# Designing a minibinder against an SGNH esterase domain

The target is an SGNH hydrolase-type esterase domain-containing protein from Bacteroidota, possibly just one domain of the full protein. The site spans its N-terminal helix, a strand with adjoining loops, and a helical face near the C-terminus.

Target sequence: MLVRFREDVINLKPKAVVILAGTNDIAENTGSYDPDFTFGNITSMVKLAQANNIKVVLASVLPASAFRWRTSVQDVPNKIMQLNERLKNYAREQKLVYLDYHSALKNDQNGLSEDMAPDGVHPTPAAYKIMASLAQEALRKVLK

Starting binder, 70 residues: MKKYRVKPDPSIRLRLPRSPDDAADFTVIAADADKGQTGYAIDESDGFVTLQFPNGDRFIYPESDLEEIE

Structure prediction before any mutation:
Amino acid sequence: MLVRFREDVINLKPKAVVILAGTNDIAENTGSYDPDFTFGNITSMVKLAQANNIKVVLASVLPASAFRWRTSVQDVPNKIMQLNERLKNYAREQKLVYLDYHSALKNDQNGLSEDMAPDGVHPTPAAYKIMASLAQEALRKVLK
Amino acid sequence: MKKYRVKPDPSIRLRLPRSPDDAADFTVIAADADKGQTGYAIDESDGFVTLQFPNGDRFIYPESDLEEIE
Repeated sequence: MLVRFREDVINLKPKAVVILAGTNDIAENTGSYDPDFTFGNITSMVKLAQANNIKVVLASVLPASAFRWRTSVQDVPNKIMQLNERLKNYAREQKLVYLDYHSALKNDQNGLSEDMAPDGVHPTPAAYKIMASLAQEALRKVLK
Repeated sequence: MKKYRVKPDPSIRLRLPRSPDDAADFTVIAADADKGQTGYAIDESDGFVTLQFPNGDRFIYPESDLEEIE
């Protein structure tokens, strides 16, 4: 994530960034999930953006009930909610705009509904458009 | 498929995952980094257009940030 962040964000010199990260870590796509390491990487991206004069909106990790491609990963909703609590507290402490995708998109199972994500993880085009609309509103708060 | 050019100073772009195994970890940017780039629309609805670019990247833009080209 952090290596891609320089190429995908810093080098582009945007006015602002919405940082949405943590799902791949919790899904163990890049190794065993370490909450402190993941949180540290996210806060490092925030600091790097700010050091390069990029305004930051911090987003919550999207809801998910399970990862169907890696069923050995358990307790997914709670891992996501625990990380999101740390991110929300960090945003409050650092006076960052917090974009709470999790609250906006979660169902009663703390996951994504089938119409929002057929596999429970990857949003549909309609869900991405909701996310884009929410991001526009959050970005207005940090731009100009 | 319709072809679009990104206008100067786009208000937002939302990056889609690069591969099926990549989860929804990405960064939304308010930047003109894509200024003048062209891509093909793979989806258009609700005031947004999803563009696919030659390198395979897919981004969602408000239609107001784009101009249709032949």

All structures and binding outcomes here are model predictions, not experimental measurements. Each mutant changes the binder and is compared with the baseline, the best design up to that point.

## The binder's N-terminal strand and its neighbours

How does Arg15Glu+Ile60Val fare?

Result: It underperforms in silico, and no reliable bound structure emerges. In the baseline, binder Arg15 forms a salt bridge with target Asp8, and Ile60 rests against target Tyr128. Glutamate could repel Asp8 and valine offers less hydrophobic surface, but their effects cannot be separated.

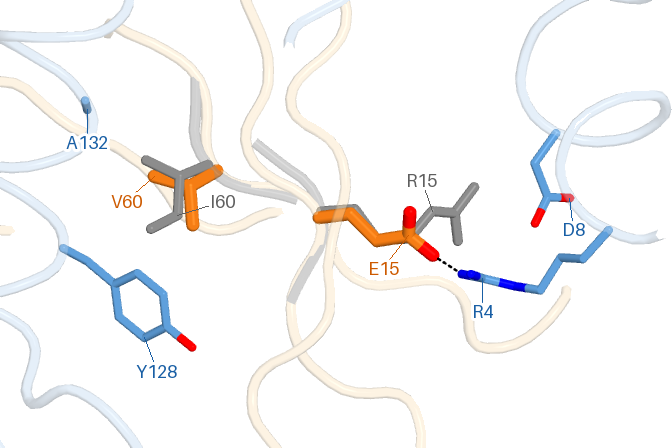
Arg15Glu+Ile60Val near target Arg4, Asp8, Tyr128 and Ala132, with old side chains gray, new ones orange and target residues blue. Dashes in these pictures mark polar contacts in a single prediction; a bond that most other predictions lack is treated as absent in the text.

What does Arg18Met do?

Result: This mutant underperforms in silico. Binder Arg18 pairs with target Asp8 despite lying near the positive target Arg4, whereas methionine finds no lasting partner. Binder Leu14 also loses target Met131. The salt bridge seems worth more here than relief from the like charge.

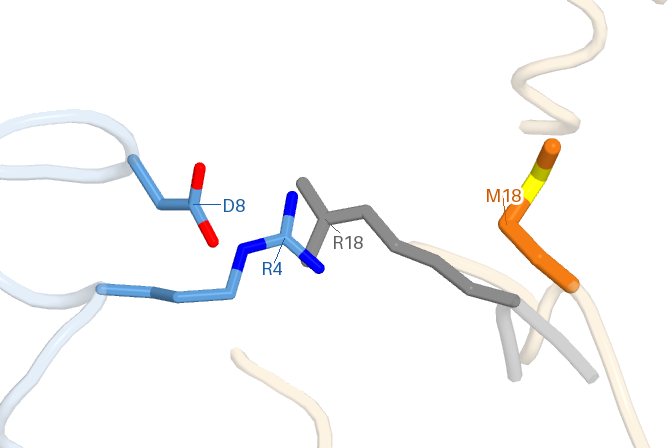
Arg18Met beside target Arg4 and Asp8.

What happens with Leu16Gln?

Result: The baseline outperforms it in silico. Binder Leu16 lies against the ring of target Tyr128, a contact that polar glutamine does not keep. Leu14 again loses target Met131, and new packing by binder Pro17 and Val28 apparently cannot compensate.

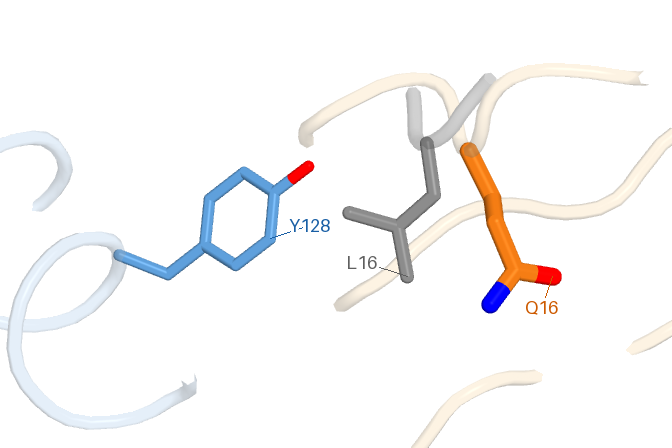
Leu16Gln beside target Tyr128.

How does Ser11Thr+Leu14Met compare?

Result: The pair outperforms the baseline in silico and is carried forward. Binder residue 11 only grazes the target either way. Met14 keeps leucine's contacts with target Met131 and Ala132 but gives up Tyr128. Its flexible chain may fit the helix better, though the contacts do not explain the gain and neither change is tested alone.

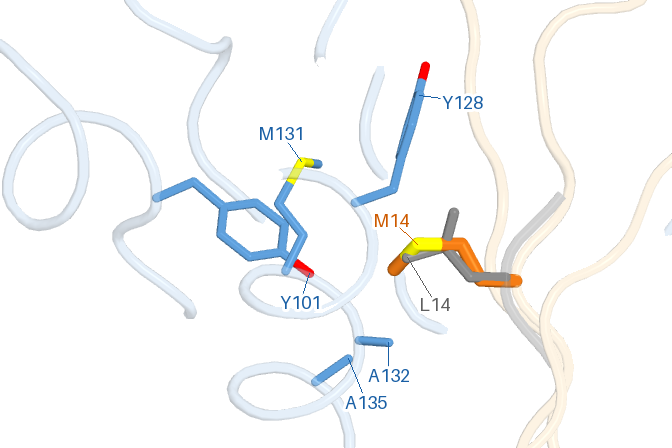
Leu14Met among target Tyr101, Tyr128, Met131, Ala132 and Ala135.

## Along the target's C-terminal helix

What is the effect of Ser45Trp?

Result: It underperforms in silico. Binder Ser45 hydrogen-bonds to target Lys129, while tryptophan merely leans on it. Binder Asp43 loses its salt bridge to that lysine, and Pro17 and Phe48 lose some packing, suggesting that the large ring disturbs its surroundings.

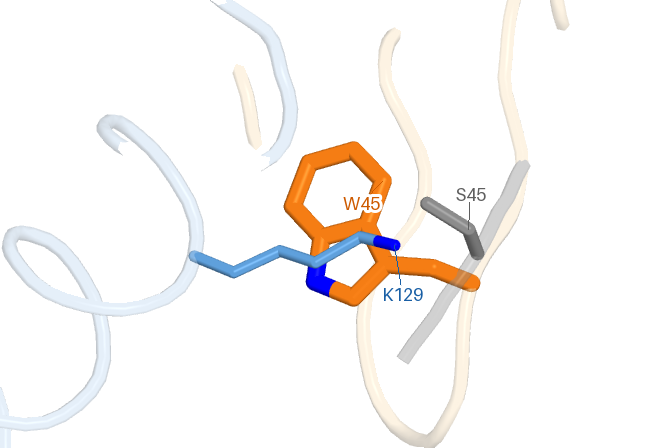
Ser45Trp beside target Lys129.

Does Ile29Met+Phe48Trp make a difference?

Result: It roughly ties in silico and is not kept. Binder Met29 retains isoleucine's packing on target Ala16, Leu139 and Leu143, and adds a backbone hydrogen bond with target Lys15. Trp48 covers the same stretch as phenylalanine, from target Lys129 to Gln136. These conservative hydrophobic changes appear to be tolerated together.

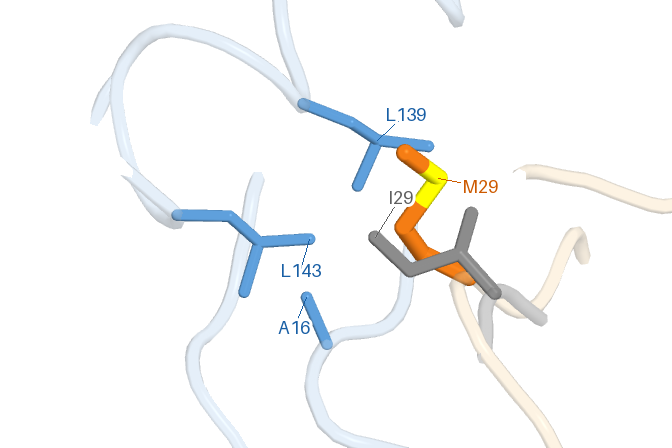
Ile29Met near target Ala16, Leu139 and Leu143.

How does Ile12Asp fare?

Result: It underperforms in silico by a wide margin, with no dependable binding arrangement. Binder Ile12 nestles against target Ala132, Ala135, Gln136 and Leu139. Aspartate would put a charge on this largely nonpolar patch, probably shedding water without gaining a partner.

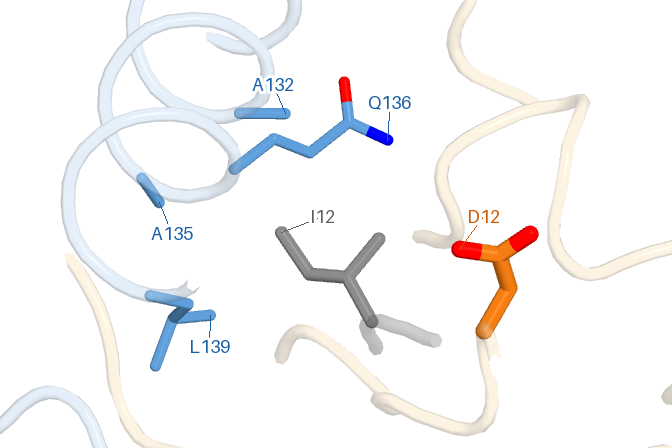
Ile12Asp, laid onto the earlier design's pose, near target Ala132, Ala135, Gln136 and Leu139.

## The loop around target Asn24 and the face around Tyr128

What follows from Asp22Glu?

Result: Performance in silico is about level, so the baseline stays. Binder Asp22 forms a salt bridge with target Arg4, while the longer glutamate only brushes target Asn24 and His122. That bridge appears dispensable.

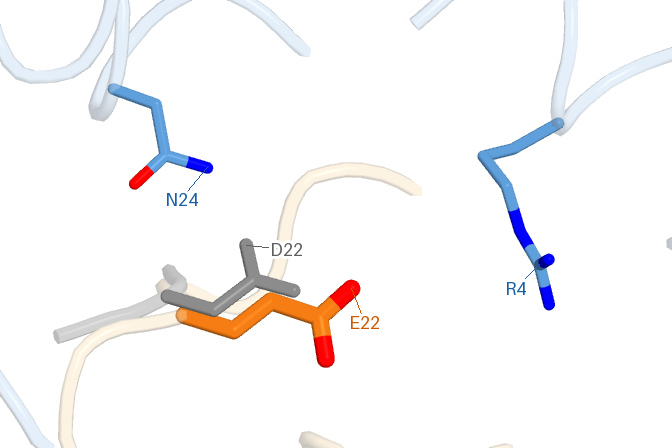
Asp22Glu near target Arg4 and Asn24.

How does Asp22Tyr+Phe48Met compare?

Result: The combination underperforms in silico. Binder Tyr22 trades the Arg4 bridge for packing on target Asn24 and Asn29, plus hydrogen bonds to target Asn29 and His122. Met48 keeps target Lys129 but loses phenylalanine's contacts with Ala132, Ser133 and Gln136. Reduced coverage of the helix is a plausible cause, although tyrosine may share responsibility.

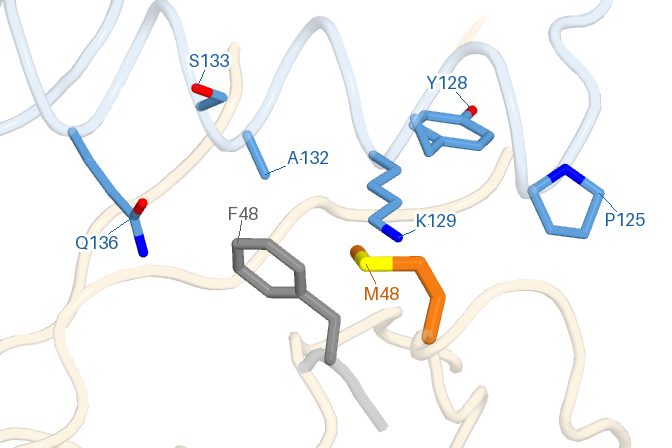
Phe48Met near target Tyr128, Lys129, Ala132, Ser133 and Gln136.

What does Ile60Tyr do?

Result: In silico, this mutant underperforms heavily. Binder Tyr60 still meets target Tyr128, as isoleucine does, but binder Pro17 shifts from that ring to target His122. Binder Asp43 and Ser45 both lose their bonds to target Lys129. The larger side chain probably crowds its neighbours out of position.

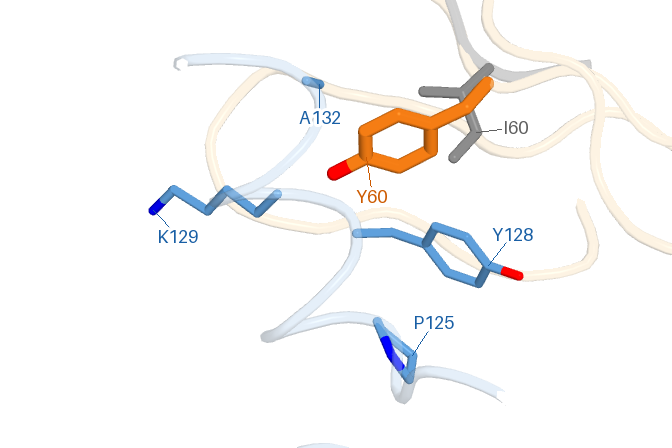
Ile60Tyr near target Pro125, Tyr128, Lys129 and Ala132.

## Around target Leu12 and Pro14

What happens with Ala31His+Pro62Asn?

Result: This pair outperforms the baseline in silico and replaces it. Binder Ala31 hardly reaches the target, whereas histidine lies against target Pro14 and Lys15. Asn62 turns proline's glancing contact with target Gln136 into a hydrogen bond. Either addition could explain the gain, which comes despite binder Ile12 losing target Leu139.

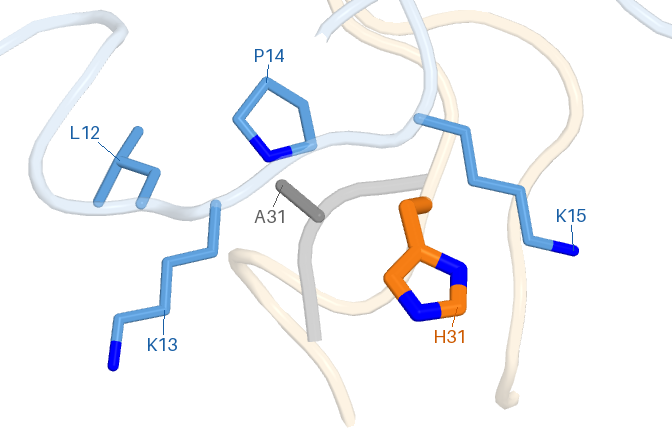
Ala31His near target Leu12, Lys13, Pro14 and Lys15.

How does Arg13His fare?

Result: It falls far behind, sharply underperforming in silico. Binder Arg13 only skims target Leu12, and histidine makes no consistent contact. Elsewhere, binder Asp22, Ala23 and Phe48 lose contacts with target Asn24, Thr23 and Lys129, respectively. The local contacts do not explain so large a drop, and arginine may help hold the binder in shape.

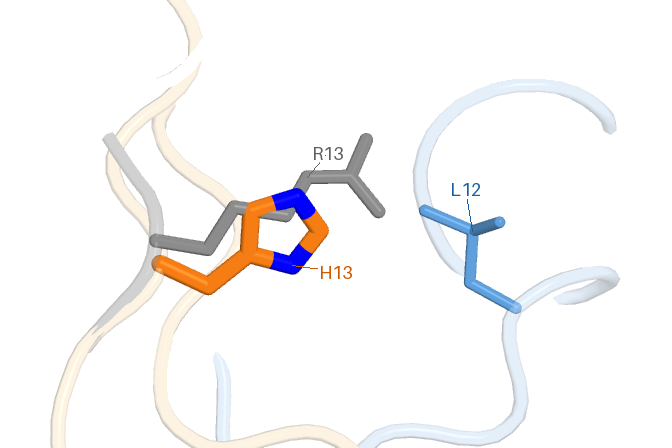
Arg13His beside target Leu12.

What is the effect of Asp32Tyr?

Result: The mutant outperforms in silico and becomes the baseline. Binder Asp32 has no stable partner, but tyrosine settles on target Leu12 and Pro14, nonpolar side chains that likely suit an aromatic ring. Binder Arg13 also gains a hydrogen bond to the backbone of target Asp8, and the backbone of Asp22 gains one to target His122.

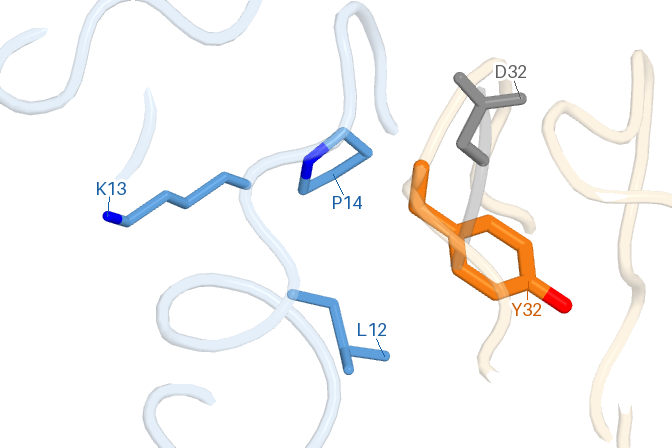
Asp32Tyr near target Leu12, Lys13 and Pro14.

Does Tyr32Trp+Ser45Glu shift the outcome?

Result: The two designs perform about equally in silico, and the baseline is retained. Binder Trp32 covers target Leu12 and Pro14 as tyrosine does, though binder Ile29 loses Leu12. Glu45 gives up serine's hydrogen bond and scarcely reaches target Lys129, so an opposite charge nearby does not guarantee a salt bridge.

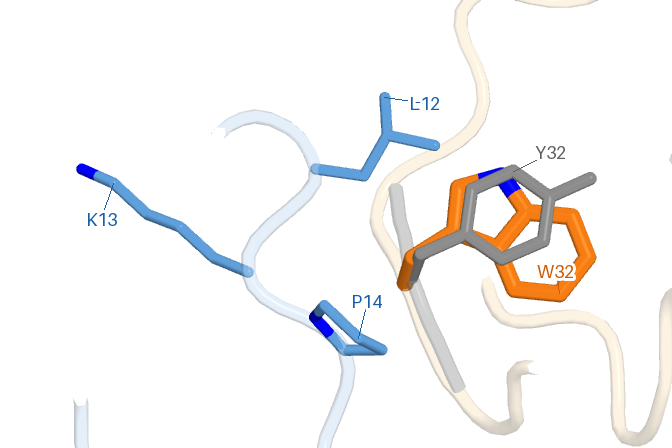
Tyr32Trp near target Leu12, Lys13 and Pro14.

## The binder's central strand and preceding loop

How does Thr27Ile+Tyr32Asp compare?

Result: It underperforms in silico. Binder Ile27 keeps threonine's contacts with target Phe5 and Val9 but exchanges Val17 for Met1. Asp32 still touches target Leu12 and Pro14, yet binder Arg13 and His31 lose hydrogen bonds to the target backbone. Undoing the earlier gain from tyrosine may account for the decline, leaving isoleucine's own effect uncertain.

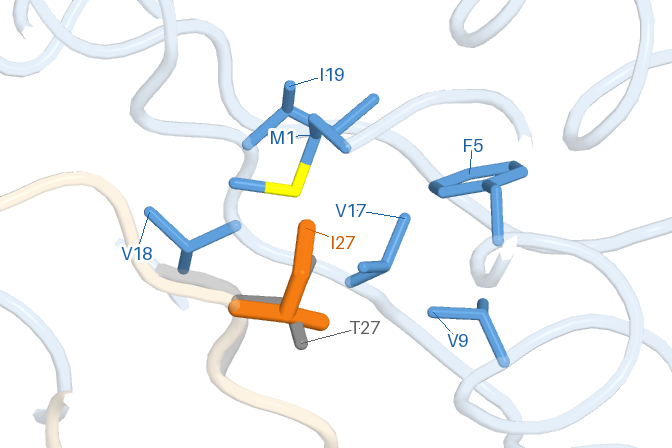
Thr27Ile among target Met1, Phe5, Val9, Val17, Val18 and Ile19.

What does Asp22Ala do?

Result: It roughly matches the baseline in silico and is not adopted. In this baseline, binder Asp22 hydrogen-bonds to target Asn24. Alanine loses that bond but keeps the backbone bond to target His122, suggesting that the acidic side chain contributes little.

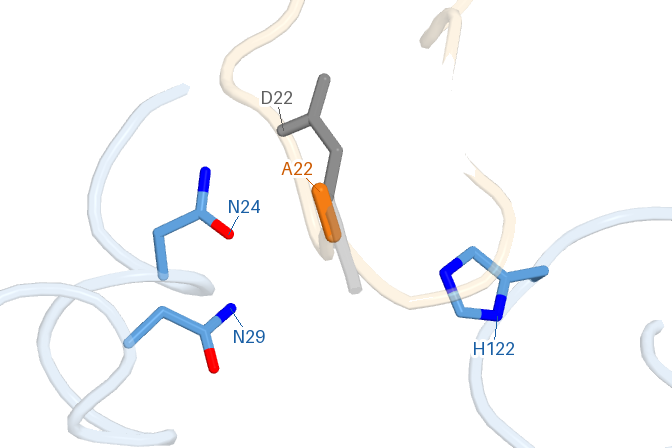
Asp22Ala near target Asn24, Asn29 and His122.

## The complete interface

The best design carries Ser11Thr, Leu14Met, Ala31His, Asp32Tyr and Pro62Asn. It far outperforms the starting binder in silico, and its interface is predicted with confidence.

Final sequence: MKKYRVKPDPTIRMRLPRSPDDAADFTVIAHYADKGQTGYAIDESDGFVTLQFPNGDRFIYNESDLEEIE

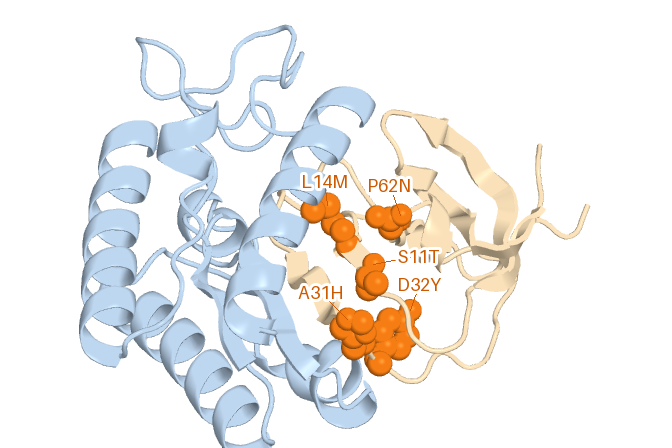
The whole final complex, with the target pale blue, the binder pale orange and side chains that differ from the start as orange spheres.

## What the predictions favor

The modelled interface is built around strand pairing: binder Phe26, Val28, Ala30 and His31 form backbone hydrogen bonds along target Lys15 to Leu20. Just before that strand, binder Ala23 and Asp25 engage the target around Thr23 and Asn24. Neither the loop residues Ala23 and Asp25 nor Phe26, Val28 and Ala30 are varied, so their importance is inferred from structure alone.

Against the target's C-terminal helix, the predictions favor hydrophobic side chains at binder positions 12, 14, 16 and 60, and probably an aromatic ring at 48. Target Leu12 and Pro14 suit an aromatic at binder position 32. His31 and Asn62 help as a pair, reaching target Lys15 and Gln136.

Arginine is favored at binder positions 13 and 18, and probably 15, near target Asp8, although only Arg15 forms a salt bridge there in the final model. Binder Asp43 and Ser45 provide polar partners for target Lys129, while position 22 accepts aspartate, glutamate or alanine.

The predictions argue against a charge at binder position 12, a polar replacement at 16, and bulky rings at 45 or 60, where keeping a local contact can come at the expense of neighbouring ones.